Mutating an antibody Fv against a PepSY domain-containing protein

The starting design is an antibody Fv, with a heavy chain (HC) and a light chain (LC), modelled against a PepSY domain-containing protein from an Acidobacteriota bacterium. All structures and binding effects here come from computer prediction, not experiment.

Target: MLDSEVQRWSAMSRDQLVSELHNLQAYEVEFDSKKYQVEVELLEKTGKYVHVMVAVDDGSLPASISPLTGTFIVSQPGEP

Starting design: VH: QVQLQQSGTELKKPGASVKISCKATGYGSIFRPIEWIKQRPGHGLEWIGEIFPYYGRTNYNENFKGKATFTANTSSNTVYMQLSSLTSEDSAVYYCARRINPGALGYWGQGTLVTVSA VL: DIVMTQSQKFMSTSVGDRVSVTCKASQNVGDDLAWYQEKPGQSPKTLIYSATSRYSGVPDRFTGSASGTDFTLTITNVQSEDLAEYFCQQYYSYPDTFGGGTKLEIK

Predicted structure:
């Protein structure tokens, strides 16, 4: 579930990510008849890259173990 | 509230090395990069480079390749900069800093004075 | 490397005045530009990000503006605590680069 949300967001263009994430996005998804809370946040945006965090709370684990997180970086064209 | 706490003043001889620490506290510390900045009187501010502790990724200003090396201890939210083969030109205040969304350096450490003298 | 030029090394003004600190980029940096204030004996403090946006807690007498590669930090109703050095910085392209700084003196 976390991997699928990371894949979905990381497939967006840099411009789409900046537009969608000018504010933190919080929503619910249903997977395998269970509801998950998802938060997506822009960590940094420079002329060189955009850095995004996706966090998922599955509600089944103690607070000390959750949430699960994934991050990704989308580089601007021509950056190393 | 994010805070960056640096190690204290260093007095070194030419040819030695020094390792400066920067401990980050606050939200998302291991994911966010730490930037390193050099300030010498009369020479302004220079970006040395950055480390992304979570990814193990580093980017160095070409002028500091071979001079500066970044490492991290993610369990303690601490990054390090080692300066090698010190000369008097390495005498400066060194800052660690963290970007805010979007990308300006919103959080700065208190600075670490390094003095290199014979 | 992108060169950031602050052509005035120091400026003198009086309490209540309006002053403008300028910074020119050697090439396009979009709006990936910041302004910092460094008071004597203190670490730099962020004033402006994205060329025009005030950082949290910064008084609205500090204003950032841009025209092409020309960037300006304007301070209205200057206060005695504004005695500082002011730096611009681009974060558009590696390596990040800073202007040489402008020292503001308050008469």
């Amino acid at each position: 579930m976390l991997d699928s949300e990371v894949q979905r967001w990381s497939a967006m263009s840099r411009d789409q990510l900046v537009s969608e994430l000018h504010n933190l996005q919080a929503y619910e998804v249903e997977f395998d008849s269970k509801k998950y809370q998802v938060e997506v946040e822009l960590l940094e945006k420079t002329g060189k890259y955009v850095h995004v965090m996706v966090a998922v709370d599955d509600g089944s684990l103690p607070a000390s173990i959750s949430p699960l997180t994934g991050t990704f970086i989308v580089s601007q064209p021509g950056e190393p | 509230q994010v805070q960056l706490q640096q190690s204290g003043t260093e007095l070194k001889k030419p040819g030695a090395s020094v390792k400066i620490s920067c401990k980050a506290t606050g939200y998302g510390s291991i994911f966010r990069p730490i930037e390193w900045i050099k300030q010498r009187p009369g020479h302004g501010l220079e970006w040395i480079g950055e480390i992304f502790p979570y990814y193990g990724r580093t980017n160095y200003n070409e002028n500091f390749k071979g001079k500066a090396t970044f490492t991290a201890n993610t369990s303690s939210n601490t990054v390090y900069m080692q300066l090698s083969s010190l000369t008097s030109e390495d005498s400066a205040v060194y800052y660690c800093a963290r970007r805010i969304n979007p990308g300006a350096l919103g959080y700065w450490g208190q600075g670490t004075l390094v003095t290199v003298s014979a | 490397d992108i060169v950031m030029t602050q052509s005035q090394k120091f400026m003198s003004t009086s309490v209540g005045d309006r002053v403008s600190v300028t910074c020119k980029a050697s090439q396009n940096v979009g709006d990936d530009l910041a302004w910092y204030q460094e008071k004597p004996g203190q670490s730099p403090k962020t004033l402006i990000y994205s060329a025009t946006s005030r950082y949290s807690g910064v008084p609205d007498r500090f204003t950032g503006s841009a025209s092409g590669t020309d960037f300006t930090l304007t301070i209205t109703n200057v206060q005695s605590e504004d005695l500082a050095e002011y730096f611009c910085q681009q974060y558009y392209s590696y390596p990040d680069t800073f202007g040489g700084g402008t020292k503001l003196e308050i008469k």

Numbering runs sequentially along each chain, rather than by an antibody scheme. Binder residues carry HC or LC; unprefixed residues are the target's.

The Fv sits across the target's strands and an adjoining loop. HC CDR-H1 and CDR-H2 cover Y49, H51, M53, T71 and I73, CDR-H3 follows the backbone from L42 to K45, and the LC meets the loop at G47 and K48. Each trial mutates the incumbent, the best design so far.

Trial 1. Versus the starting design, the HC P33G variant is predicted to be a far weaker binder. The CDR-H1 proline rests against target E44, and the variant cannot be placed reliably. Glycine removes that surface and frees the backbone, either of which could explain the loss.

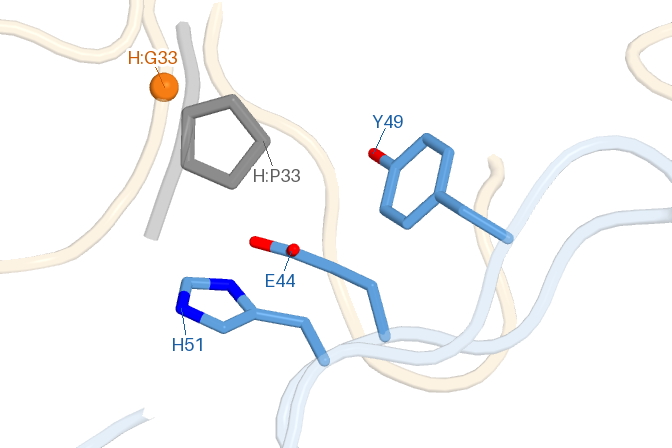
HC P33G near target E44, Y49 and H51, with the old side chain gray, the new one orange and target residues blue. Only one of the repeated predictions is pictured each time, with dashes for its possible hydrogen bonds; the text follows the consensus of the predictions, so the two can differ.

Trial 2. The HC R57L/I100Y plus LC Y91S variant is predicted to bind less tightly than the incumbent. HC R57 and HC I100 only graze I73 and L43, while LC Y91 lies against T46 and shares a backbone hydrogen bond with G47. Losing that ring is a plausible cost, but the variant's pose is uncertain and no mutation is isolated.

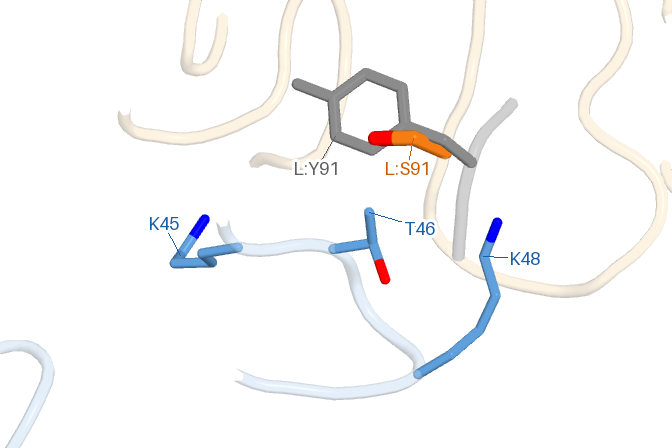
LC Y91S beside target K45, T46 and K48.

Trial 3. LC D96S is expected to impair binding severely. The CDR-L3 aspartate forms a salt bridge with target K48, and no dependable pose emerges with serine. A short, neutral side chain likely leaves the lysine uncompensated, close to the positive HC R99.

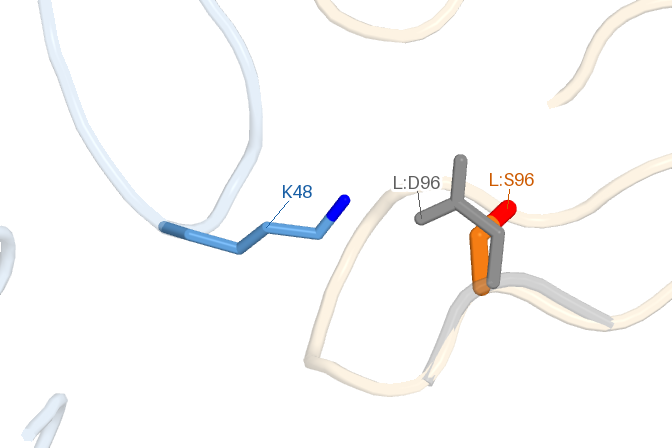
LC D96S and target K48, with the variant overlaid on the earlier pose.

Trial 4. Versus the incumbent, HC F31K/Y55L/R99K is modelled as the weaker binder. HC F31 covers M53 and T71, HC Y55 hydrogen-bonds to H51 and T71, and HC R99 touches T46. The new contacts are unresolved. Lysine may suit the methionine surface poorly, and leucine cannot make side-chain hydrogen bonds, but their effects are inseparable here.

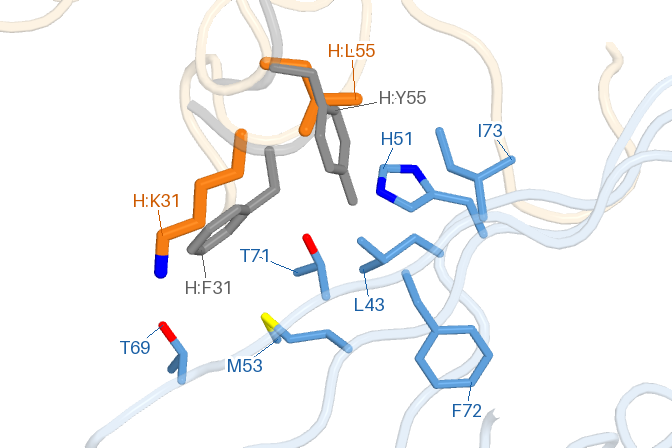
HC F31K/Y55L near target H51, M53, T71 and I73, overlaid on the earlier pose.

Trial 5. The HC F31Y/Y55E plus LC Y94S variant is predicted to bind far less tightly than the incumbent. It alters the rings facing M53, H51 and T71 and removes the one against K48, all at once. With no trustworthy pose, the contacts cannot show why it fails.

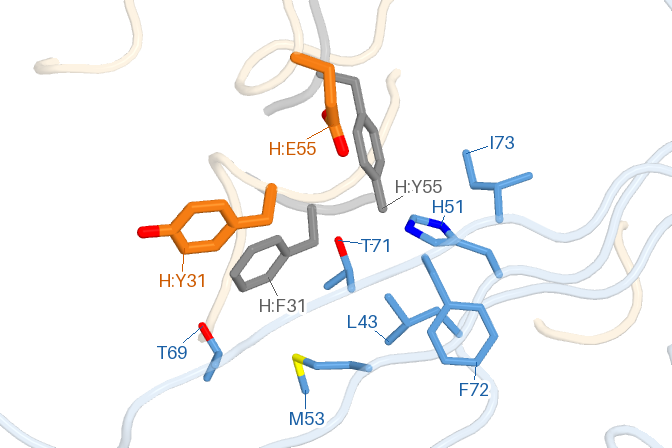
HC F31Y/Y55E near target H51, M53, T71 and I73, overlaid on the earlier pose.

Trial 6. HC N101T is predicted to improve binding, and it joins the incumbent. In CDR-H3, asparagine hydrogen-bonds to the backbone of L42, whereas threonine engages the backbones of both L42 and L43. A compact hydroxyl side chain seems to fit this strand well. Nearby, HC R99 moves from T46 to E44, LC D32 picks up T46, and LC Y91 loses its bond to G47.

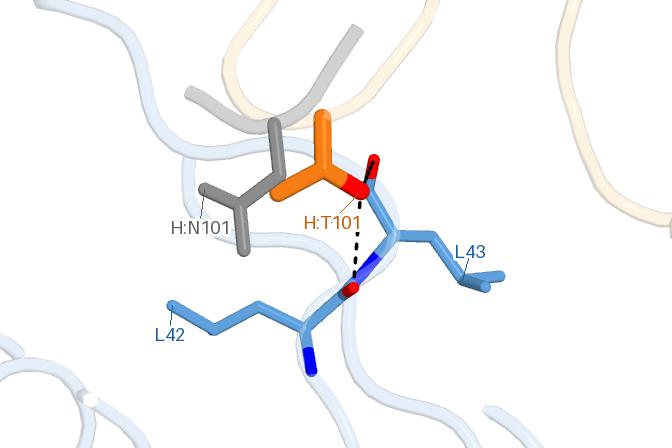
HC N101T beside target L42 and L43.

Trial 7. Versus the incumbent, HC T101W is expected to be a much weaker binder. Tryptophan removes the hydroxyl facing the L42 and L43 backbone, and the model finds no convincing arrangement. The indole is likely too bulky for so close an approach.

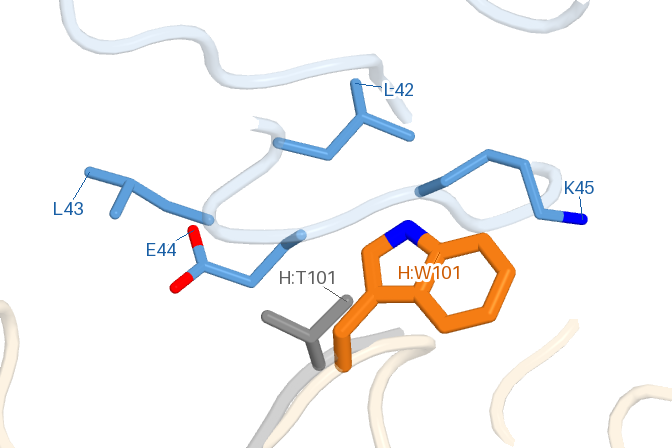
HC T101W against target L42 to K45, overlaid on the earlier pose.

Trial 8. The HC Y55E variant is predicted to bind more tightly and becomes the incumbent. Like tyrosine, glutamate hydrogen-bonds to H51 and T71 and touches I73, so the ring appears dispensable. The gain may come from the carboxylate or from CDR-H2 settling: HC Y54 reaches G70 and HC R57 engages I73 and S75, although HC R32 loses bonds to L43 and E44. This mutation was also in trial 5, which shows how little a failed combination says about each member.

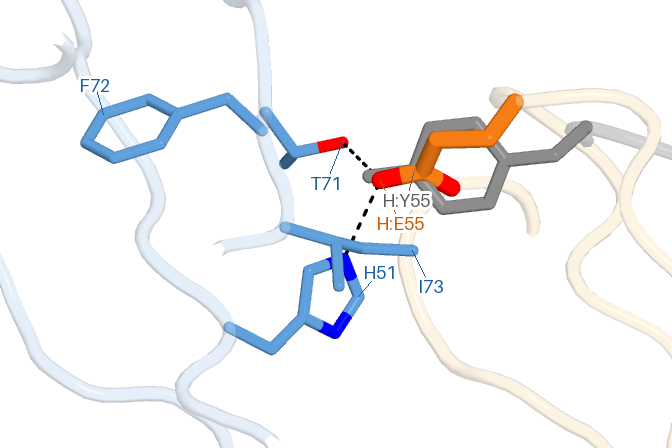
HC Y55E with target H51, T71 and I73.

Trial 9. HC F31Y/P102E plus LC Y94S is predicted to improve binding, and all are carried forward. HC Y31 keeps M53 but leaves T69 and T71, and HC E102 only brushes K45, giving up the proline's backbone bond. LC S94 trades contact with K48 for hydrogen bonds to E79. Elsewhere, HC R32 regains the L43 backbone and HC R57 bonds to that of P80, while HC T101 loses its bond to L42. No single mutation can be credited. Every mutation from trial 5 is now present, alongside HC N101T/P102E, so context evidently matters.

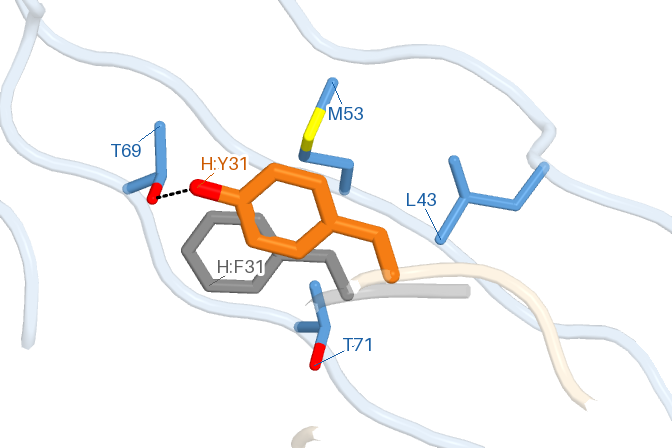
HC F31Y near target L43, M53, T69 and T71.

Trial 10. Versus the incumbent, LC Y92W is modelled as about an equally good binder, and it is not kept. Both residues bond to K48 backbone to backbone, a contact that gains nothing from a larger ring.

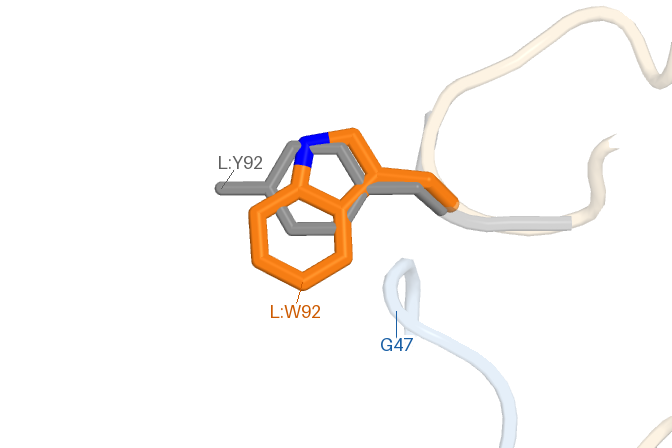
LC Y92W beside target G47.

Trial 11. The HC P33N/T101L plus LC S94K variant is predicted to bind far less tightly than the incumbent. It replaces the proline against E44, the threonine bonded to L43 and the serine bonded to E79, and its placement is unclear. Either HC mutation could be responsible, given trials 1 and 7. A lysine that might pair with E79 does not rescue the combination.

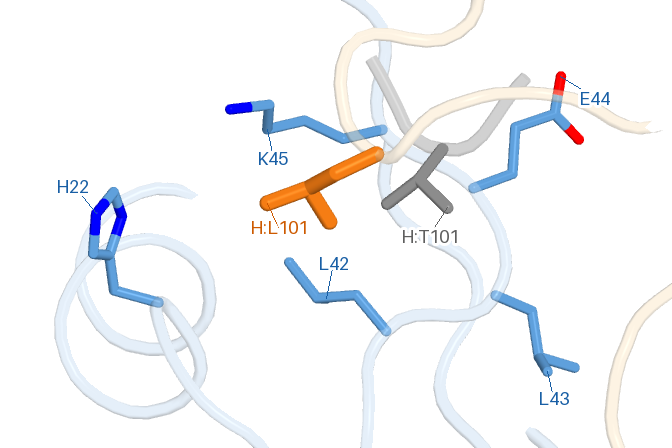
HC T101L near target H22 and L42 to K45.

Trial 12. HC R32K/N59H plus LC S94Y is expected to make little difference to binding, and the incumbent stays. HC K32 keeps the arginine's contacts with L43, and HC H59 touches P80 as asparagine does. The restored LC Y94 exchanges the E79 hydrogen bonds for contact with K48 and P80. Those bonds therefore look replaceable, although the mutations could offset one another.

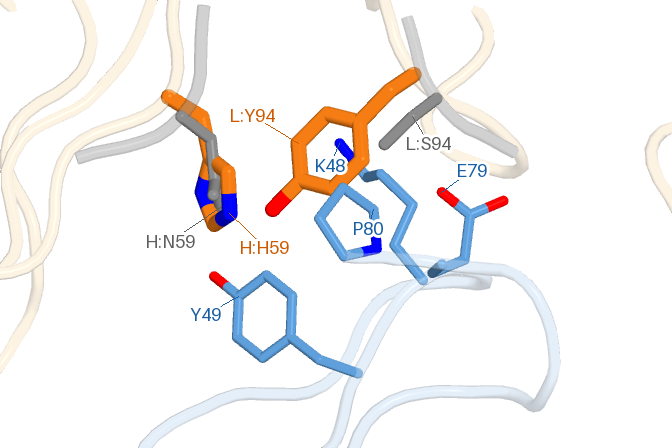
LC S94Y and HC N59H with target K48, Y49, E79 and P80.

Trial 13. Versus the incumbent, HC E50K is computed to be a far weaker binder. The CDR-H2 glutamate only skims K48 and Y49. Lysine forms a salt bridge with E44, but the Fv shifts: HC P33 leaves E44, HC F52 leaves Y49, and HC R32 bonds to L42 instead of L43. The glutamate may help balance the positive charge around K48, and the new bridge apparently cannot repay the disruption.

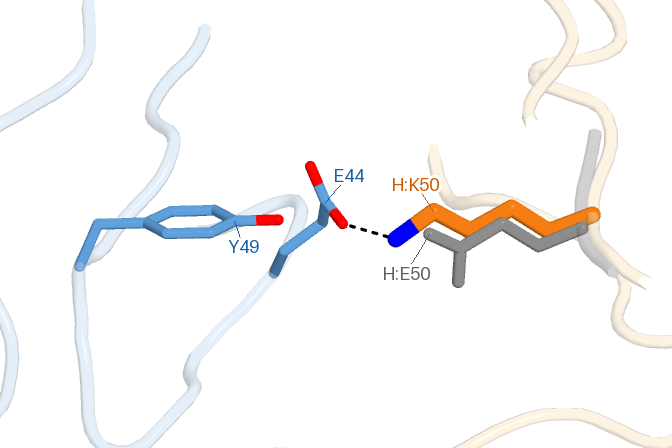
HC E50K with target E44 and Y49, the old binder overlaid on the new pose.

Trial 14. The HC E50W/N59I/E102Y variant is predicted to bind much less tightly than the incumbent. HC W50 presses more fully against K48 and Y49, HC I59 still meets P80, and HC Y102 stays marginal at K45. HC R57 loses I73 and LC S93 loses E79. These modest changes hardly explain the drop; removing the charge of HC E50 would fit trial 13, but is not isolated here.

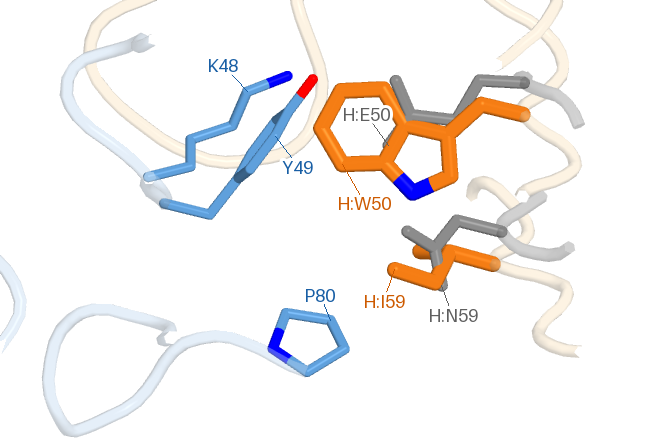
HC E50W/N59I with target K48, Y49 and P80.

Trial 15. LC Y92F is expected to leave binding about the same, so the incumbent stands. The backbone bond to K48 persists, and the tyrosine hydroxyl seems to contribute little.

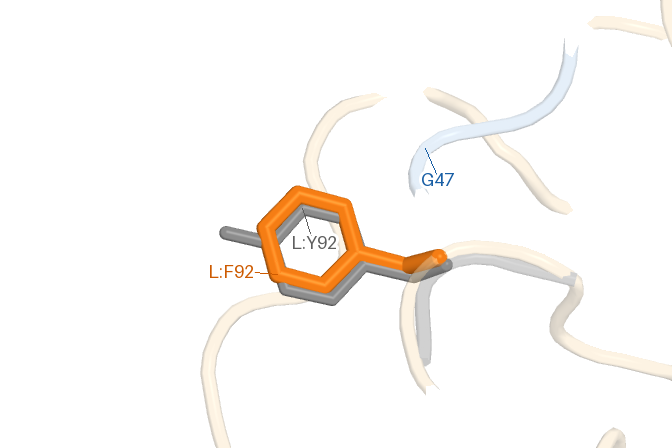
LC Y92F beside target G47.

Trial 16. Versus the incumbent, LC Y92Q is predicted to be about as good a binder, and it is not adopted. The K48 backbone bond survives without any ring. LC S93 loses its hydrogen bond to E79 at no evident cost.

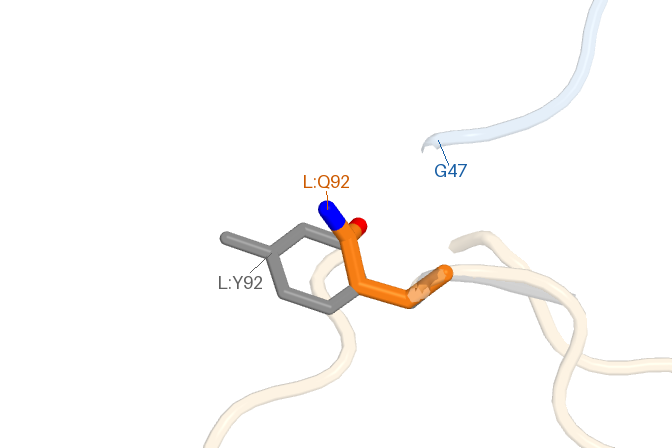
LC Y92Q beside target G47.

Trial 17. The HC E50Y plus LC S93N/S94T variant is predicted to bind far less tightly than the incumbent. It replaces the glutamate near K48 and both serines bonded to E79, and yields no reliable pose. Since E79 bonds appear expendable in trials 12 and 16, HC E50Y is the likelier cause, though this remains an inference.

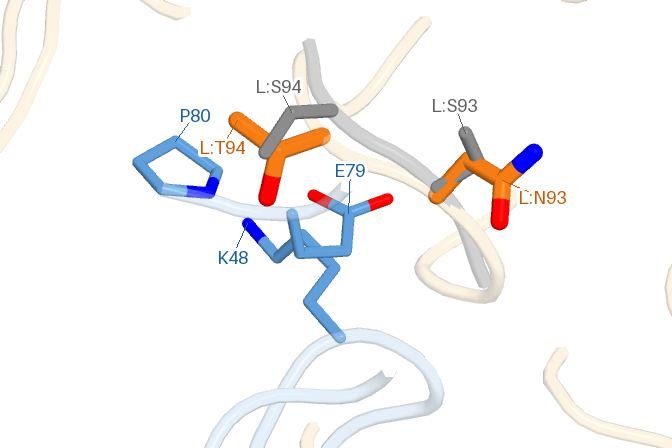
LC S93N/S94T near target K48, E79 and P80, overlaid on the earlier pose.

The best design is the trial 9 variant, carrying HC F31Y/Y55E/N101T/P102E and LC Y94S. It is predicted to bind far better than the starting design, with a confidently modelled interface.

Final design: VH: QVQLQQSGTELKKPGASVKISCKATGYGSIYRPIEWIKQRPGHGLEWIGEIFPYEGRTNYNENFKGKATFTANTSSNTVYMQLSSLTSEDSAVYYCARRITEGALGYWGQGTLVTVSA VL: DIVMTQSQKFMSTSVGDRVSVTCKASQNVGDDLAWYQEKPGQSPKTLIYSATSRYSGVPDRFTGSASGTDFTLTITNVQSEDLAEYFCQQYYSSPDTFGGGTKLEIK

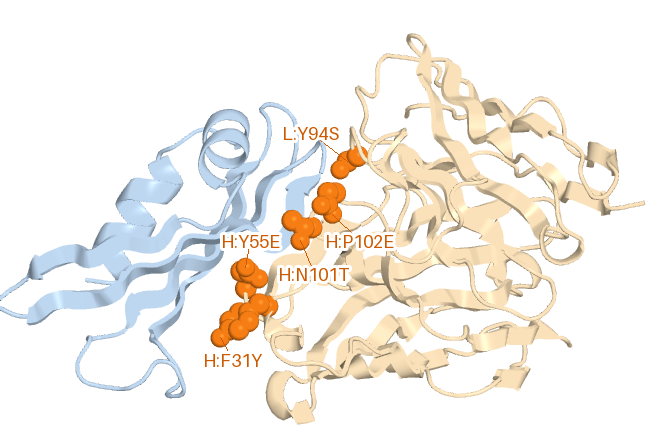
The final complex, with the target pale blue, the binder pale orange and side chains that differ from the start as orange spheres.

The predictions favor a binder that follows the target's backbone from L43 to K48. That calls for a small hydroxyl residue at HC 101, proline at HC 33 against E44, and backbone bonds from HC G103, LC Y91 and LC 92. Near K48 they favor acidic side chains, both LC D96 and the lightly contacting HC E50. Across the strands, the favored design puts aromatics at HC 31 and HC 52 over M53, Y49 and I73, and glutamate at HC 55 to hydrogen-bond with H51 and T71.

LC 92 accepts varied side chains, and the contacts with E79 look negotiable. The changes to avoid are bulk at HC 101, replacing HC P33, and removing or reversing the negative charge near K48, even when that creates a new contact.